Scientist: The target is immunity protein 10 of a polymorphic toxin system from Enterobacterales: MISTKKIDAICVNCSDEDDVLTLAVGDDNSDPKNFFIIGRFDEDDFSVDECIGFQNESTQYEIPSAIEYVELNDKELVVTVNDMASNEAGAKSFHAIFKTTIDKTKIKQFLHAIFKDSSTKLNIN

The starting nanobody is: QWQLVESGGGLVQAGGSLRLSCTASGFSVSTNDSGWYRQTAGNEREWVAFIDSDGNTDYADSVKGRFTISRDNAKNTVYLQMNSLKPEDTAVYYCATVVQKGFFIRQYWGQGTPVTVSS

Modelled complex:
């Protein structure tokens, strides 16, 4: 297991469709080899953390309650997962380095909405 | 709003049969992958059987030839027919379904139905 994985974020997508909030980054617009997806889909019988998940190219499905820490700055988005999720996802921390123009205001809004009332620590610059 | 409800578990003698049912609400089993898993105390959950949206099936080696997974789309239900049961099949059986929402793929679990196979 590696501690840190770097992703050249050529694609950044924020989506709110049918109450599913999604933030996705990837190294290609149509066929990314390295990507991750974080998202939230609220359900009555789950805790807040269980409604929030992480998925990447190494996971078969989203992993709920996986995200410990998220950092956003002008250069990158960093997602740090717990030890259980890191085994399947292949790293402890994922660094999406922006290689395209991003809408930082929209990304901030989605991060706050996805992690509202969760245990995840946000550090947004 | 979504739910998976397992039923059909119970006590059965070795060599017997049981049919487990998993009824979904809030999403359709016809367009989603489904599976059965089982868990004994102190152990990790073990995959048992799988059926994809196209109807292809696969089984763990320990149950091949004895268990059959199937789906009734009209009843929104996935079944596990368990024949020639052995004491080592004793476990809590869980149904799981995978639902895709945009890029996001989520696995939903039922609460489980216990199966005890006595010698």
């Amino acid at each position: 297991m590696i501690s840190t994985k770097k992703i050249d974020a050529i694609c950044v997508n924020c989506s709110d469709e049918d109450d599913v909030l999604t933030l996705a980054v990837g190294d290609d617009n149509s066929d990314p080899k390295n990507f991750f997806i974080i998202g939230r889909f609220d359900e009555d019988d789950f805790s807040v953390d269980e409604c929030i998940g992480f998925q990447n190219e190494s996971t078969q499905y989203e992993i709920p309650s996986a995200i410990e820490y998220v950092e956003l700055n002008d250069k990158e988005l960093v997602v740090t997962v717990n030890d259980m999720a890191s085994n399947e996802a292949g790293a402890k921390s994922f660094h999406a380095i922006f290689k395209t123009t991003i809408d930082k205001t929209k990304i901030k809004q989605f991060l706050h909405a996805i992690f509202k009332d969760s245990s995840t620590k946000l550090n947004i610059n | 709003q979504w739910q998976l409800v397992e039923s059909g578990g119970g006590l059965v003698q070795a060599g017997g049969s049981l049919r487990l049912s998993c009824t979904a609400s809030g999403f359709s089993v016809s367009t989603n992958d489904s599976g059965w898993y089982r868990q004994t105390a102190g152990n990790e959950r073990e995959w048992v059987a799988f059926i994809d949206s196209d109807g292809n099936t696969d089984y763990a080696d320990s149950v091949k030839g004895r268990f059959t997974i199937s789906r009734d789309n009209a009843k929104n239900t996935v079944y596990l027919q368990m024949n020639s049961l052995k004491p080592e099949d004793t476990a809590v059986y869980y149904c799981a379904t995978v639902v895709q929402k945009g890029f996001f793929i989520r696995q939903y679990w039922g609460q489980g139905t216990p199966v005890t196979v006595s010698s």

All structures and outcomes here are predictions, with no measurements behind them.

Is it true that swapping the binder's lysine 101 to arginine, in the CDR3 loop, weakens predicted binding?

Colleague: No, predicted binding is comparable, so the start remains the working design. Both side chains are positively charged, but neither design is placed reliably enough to read contacts.

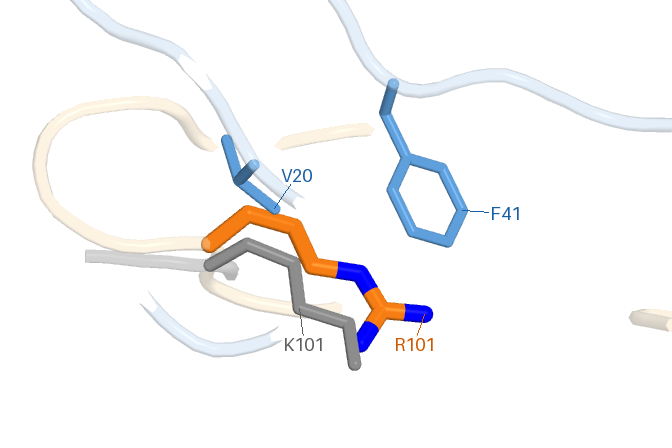
Lysine 101 to arginine, with the old side chain gray, the new one orange, and target Val20 and Phe41 blue. Throughout, dashed lines are the polar contacts of just the one model drawn; the discussion ignores those that don't recur across predictions.

Scientist: Evaluate lysine 101 to aspartate.

Colleague: It probably underperforms the working design. Reversing the charge may be unfavorable against this acidic target, though there is no dependable pose to confirm that.

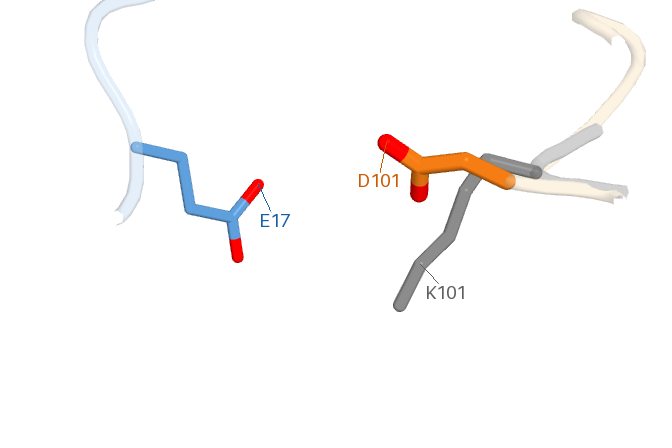
Lysine 101 to aspartate, with target Glu17 and the old binder laid onto the new pose.

Scientist: Further along CDR3, does predicted binding go down with tyrosine 108 to asparagine?

Colleague: Yes, it goes down. An aromatic ring gives way to a small amide, but both poses are too uncertain to show what is lost.

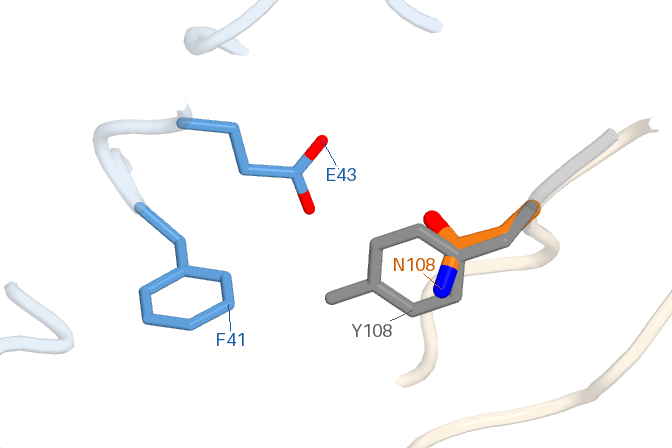
Tyrosine 108 to asparagine, with target Phe41 and Glu43.

Scientist: What is the expected effect of arginine 106 to glutamate, in the same loop?

Colleague: It is expected to diminish binding. This is another positive-to-negative swap, so repulsion is plausible, although the binder's placement remains unresolved.

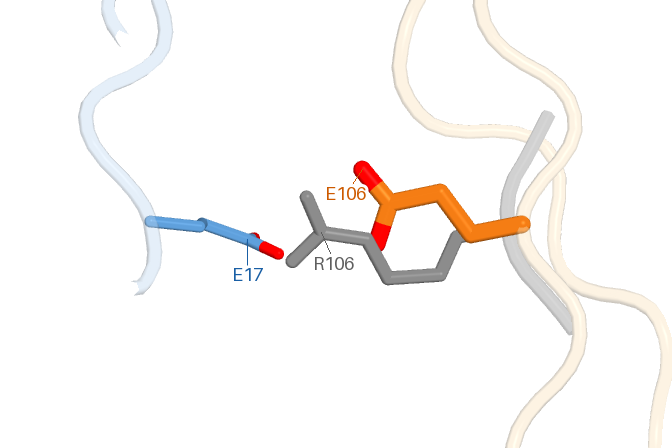
Arginine 106 to glutamate, with target Glu17 and the old binder laid onto the new pose.

Scientist: Is the variant taking CDR3 isoleucine 105 to valine predicted to bind more poorly?

Colleague: No, about equally. The side chain is one carbon smaller and still gives no trustworthy pose. We stay with the start.

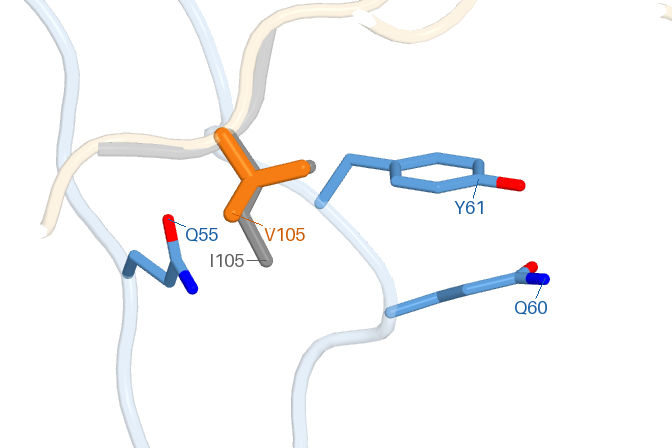
Isoleucine 105 to valine, with target Gln55, Gln60 and Tyr61.

Scientist: How does phenylalanine 103 to lysine, also in CDR3, compare?

Colleague: It is predicted to outperform the start by far, and becomes the working design. A credible pose now appears, with the binder's Lys103 hydrogen-bonding to target Asn13 and resting against Asn13, Thr22 and Ile37. Lysine offers a hydrocarbon stem for packing and a charged, hydrogen-bonding tip, which may suit this partly polar strand surface better than a phenyl ring.

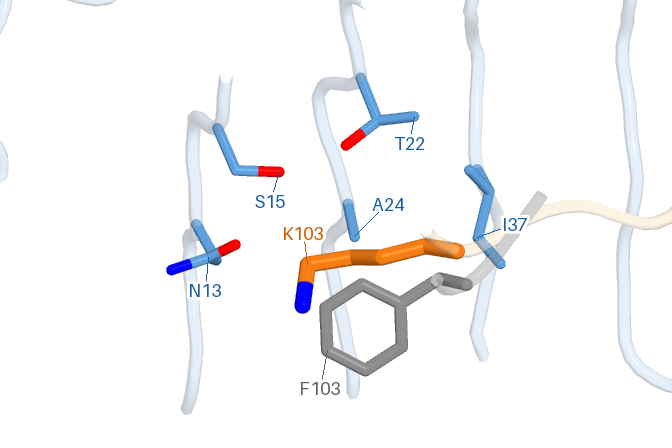
Phenylalanine 103 to lysine, with target Asn13, Ser15, Thr22, Ala24 and Ile37.

Scientist: From there, does isoleucine 105 to proline lower predicted binding?

Colleague: Yes, sharply. The binder's Ile105 lies against target Tyr61, and its backbone hydrogen-bonds to Gln55 and to the backbone of Glu62. With proline, the pose becomes uncertain. Proline lacks an amide hydrogen and restricts the backbone, so it likely disrupts this pairing.

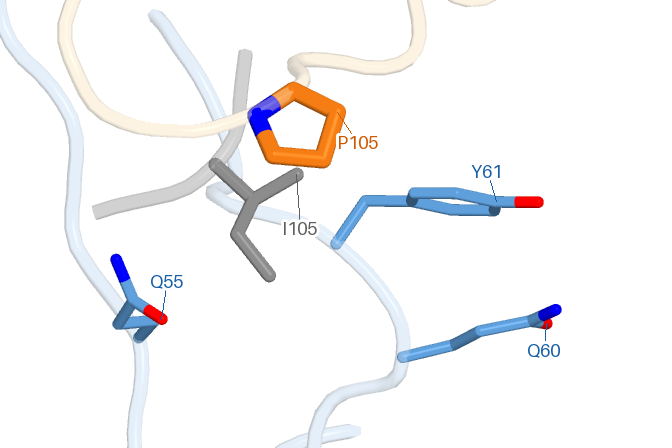
Isoleucine 105 to proline, with target Gln55, Gln60 and Tyr61.

Scientist: What should I expect from glycine 102 to serine in CDR3?

Colleague: Expect diminished binding. Glycine only grazes target Glu17 and Val20, whereas serine hydrogen-bonds to the first and sits against the second. Nearby packing shifts: binder Phe104 trades target Thr22 for Gly53, Ile105 gains target Gln55, and Lys103 loses target Ile37. That rearrangement may cost more than the new bond provides.

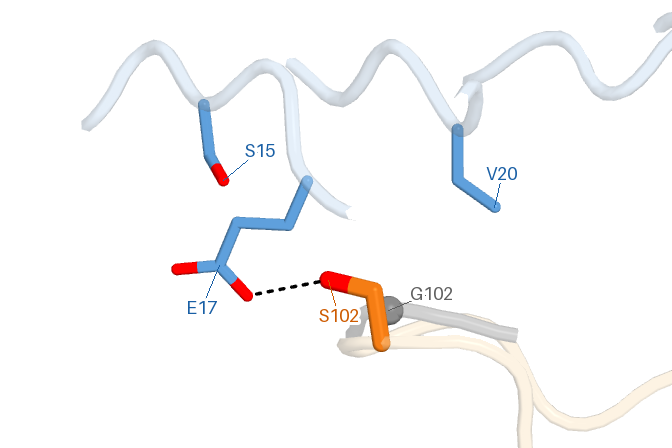
Glycine 102 to serine, with target Ser15, Glu17 and Val20.

Scientist: Is it true that glutamine 107 to valine weakens modelled binding?

Colleague: Yes, greatly. This CDR3 glutamine leans on target Tyr61, while the valine variant cannot be placed with confidence. A short, branched side chain may fit that ring poorly, though this contact alone hardly explains so large a drop.

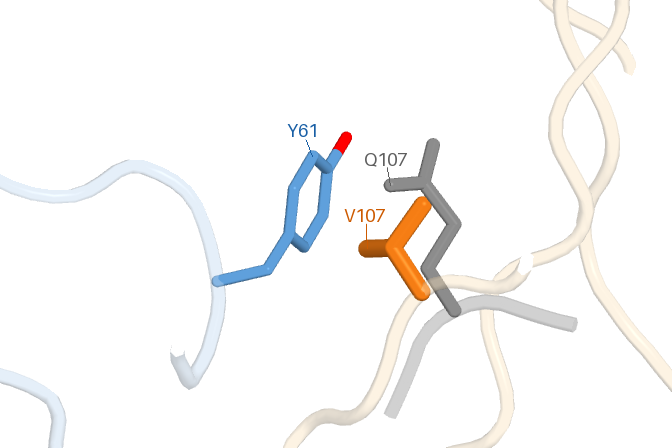
Glutamine 107 to valine, with target Tyr61.

Scientist: Evaluate tyrosine 108 to phenylalanine.

Colleague: It probably underperforms the working design by a wide margin. The binder's Tyr108 nestles against target Glu43 and Phe46 and hydrogen-bonds to Glu43. Phenylalanine lacks only the hydroxyl, yet no reliable pose remains, suggesting that this bond matters.

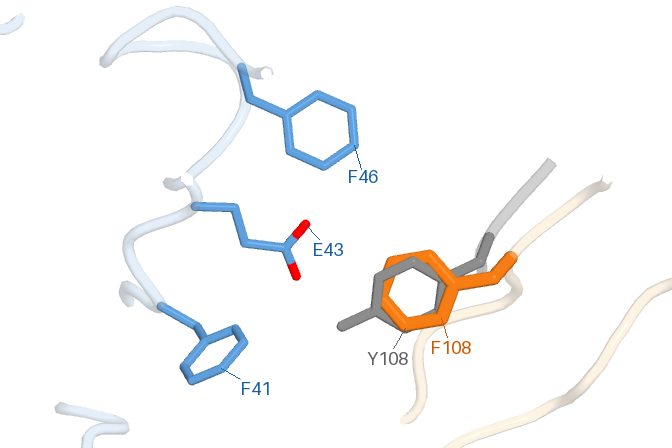
Tyrosine 108 to phenylalanine, with target Phe41, Glu43 and Phe46.

Scientist: Does predicted binding fall with arginine 106 to leucine?

Colleague: Yes, it falls steeply. The binder's Arg106 forms salt bridges with target Glu43 and Glu62, hydrogen-bonds to the backbones of Phe41 and Cys51, and presses against Cys51 and Glu62. Leucine can supply neither the charge nor those hydrogen bonds, which likely explains its unsettled pose.

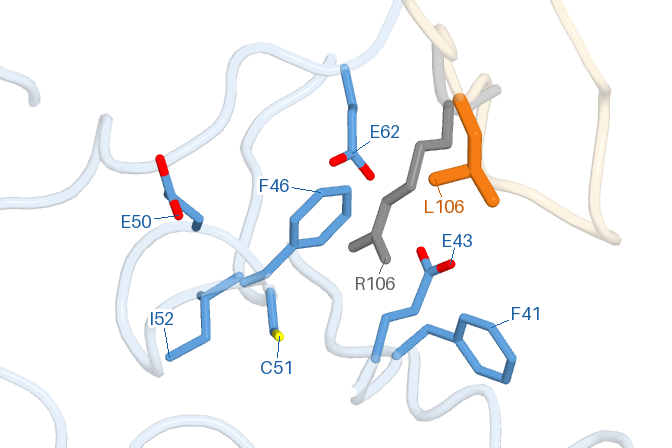
Arginine 106 to leucine, laid onto the earlier design's pose, with target Phe41, Glu43, Cys51 and Glu62.

Scientist: What is the expected effect of isoleucine 105 to serine?

Colleague: Essentially none is expected, and isoleucine stays. Serine keeps the backbone bonds to target Gln55 and Glu62 and the contact with Tyr61. Together with valine and proline, this suggests that the backbone matters more here than the side chain.

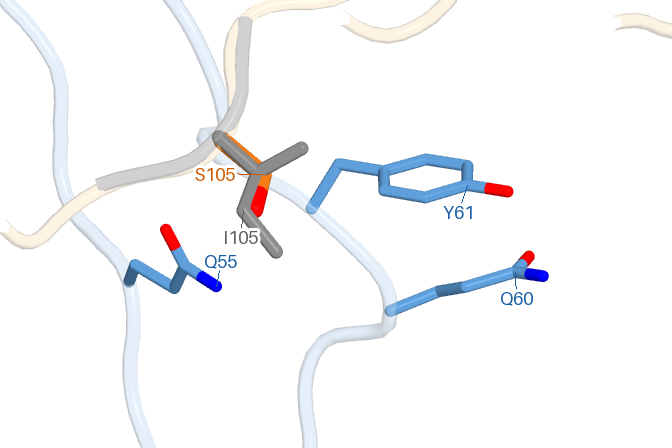
Isoleucine 105 to serine, with target Gln55, Gln60 and Tyr61.

Scientist: Is tyrosine 108 to leucine predicted to bind more poorly?

Colleague: Yes, much more poorly, and its placement is doubtful. Leucine is hydrophobic, but cannot replace tyrosine's hydrogen bond to target Glu43 and may fit Phe46 less well.

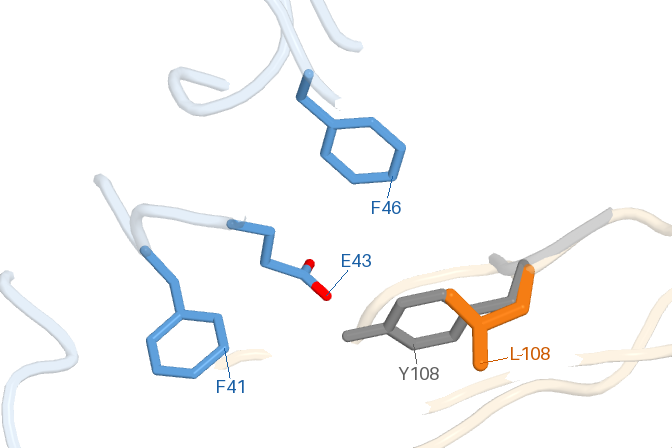
Tyrosine 108 to leucine, laid onto the earlier design's pose, with target Phe41, Glu43 and Phe46.

Scientist: How does tyrosine 108 to asparagine fare now that the binder carries Lys103?

Colleague: It probably falls far short of the working design, with no clear pose. Asparagine can donate hydrogen bonds, but is presumably too short to reach target Glu43 while covering Phe46 as tyrosine does.

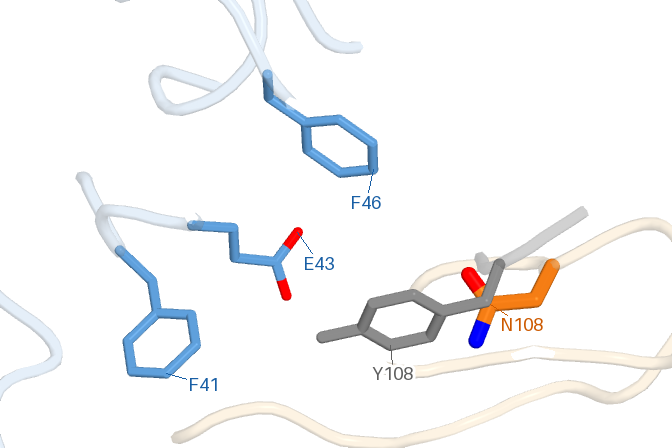
Tyrosine 108 to asparagine, with target Phe41, Glu43 and Phe46.

Scientist: Does predicted binding go down with phenylalanine 104 to leucine in CDR3?

Colleague: No, it goes up instead, and this becomes the working design. Leucine keeps phenylalanine's contacts with target Val20, Thr22, Gly39 and Glu62, and exchanges Ile37 for Arg40. Binder Lys103 gains a hydrogen bond to target Ser15 and, through its backbone, another to Gln55, while binder Arg106 loses its packing against Glu62. The smaller side chain may let the loop settle more favorably.

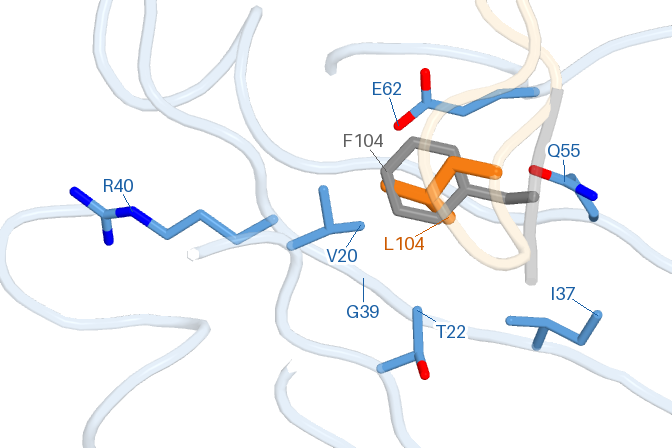
Phenylalanine 104 to leucine, with target Val20, Thr22, Ile37, Gly39, Arg40 and Glu62.

Scientist: What should I expect from valine 98 to alanine, early in CDR3?

Colleague: It is expected to enhance binding, and the swap joins the working design. Both residues touch target Tyr61. The binder's framework Trp2 now meets target Phe46, Leu104 trades target Val20 for Ile37, and Lys103 loses its backbone bond to target Gln55. Less bulk may ease the fit, but these mixed changes give no clear explanation.

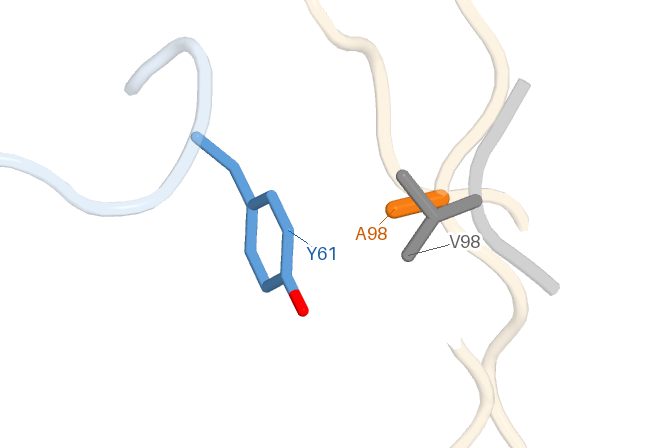
Valine 98 to alanine, with target Tyr61.

Scientist: Is it true that lysine 101 to proline weakens predicted binding?

Colleague: Yes, severely. Lysine lies against target Val20 and Phe41, while proline keeps only Phe41. Binder Trp2 moves from target Phe46 to Phe41, and binder Lys103 and Leu104 both lose target Ile37, although Leu104 regains Val20. A distorted loop, the lost charge or both could be responsible.

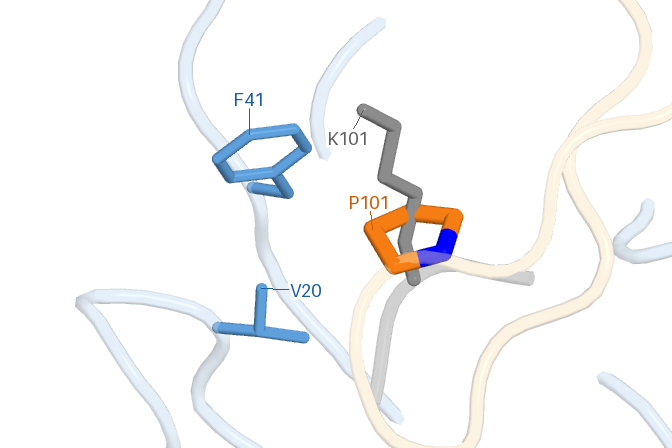
Lysine 101 to proline, with target Val20 and Phe41.

Scientist: Which design comes out best overall?

Colleague: The one combining phenylalanine 103 to lysine, phenylalanine 104 to leucine and valine 98 to alanine. It is predicted to bind far better than the start, with moderate confidence in its interface.

Its sequence is: QWQLVESGGGLVQAGGSLRLSCTASGFSVSTNDSGWYRQTAGNEREWVAFIDSDGNTDYADSVKGRFTISRDNAKNTVYLQMNSLKPEDTAVYYCATAVQKGKLIRQYWGQGTPVTVSS

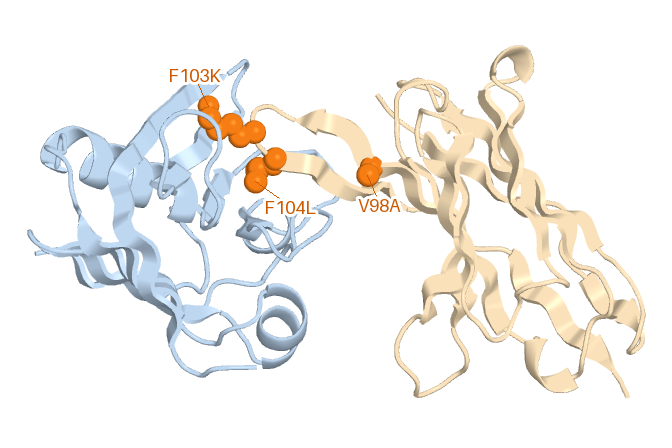
The final complex, with the target pale blue, the binder pale orange, and side chains that differ from the start as orange spheres.

Scientist: What does this target want from a binder?

Colleague: The predictions favor a CDR3 that brings positive charge and hydrogen-bond donors to an acidic surface. In the final model, binder Lys103 reaches target Asn13, Ser15 and Glu17, and binder Arg106 bridges Glu43 and Glu62. Position 108 favors tyrosine, apparently for both its ring against target Phe46 and its hydroxyl toward Glu43.

Around these, the predictions prefer alanine at 98, glycine at 102, leucine over phenylalanine at 104, glutamine at 107, and a long, positive side chain at 101. Position 105 tolerates smaller side chains, seemingly as long as its backbone can pair with the target. The predictions argue against proline at 101 or 105, acidic residues at 101 or 106, and giving up the polar ends of Arg106, Gln107 or Tyr108.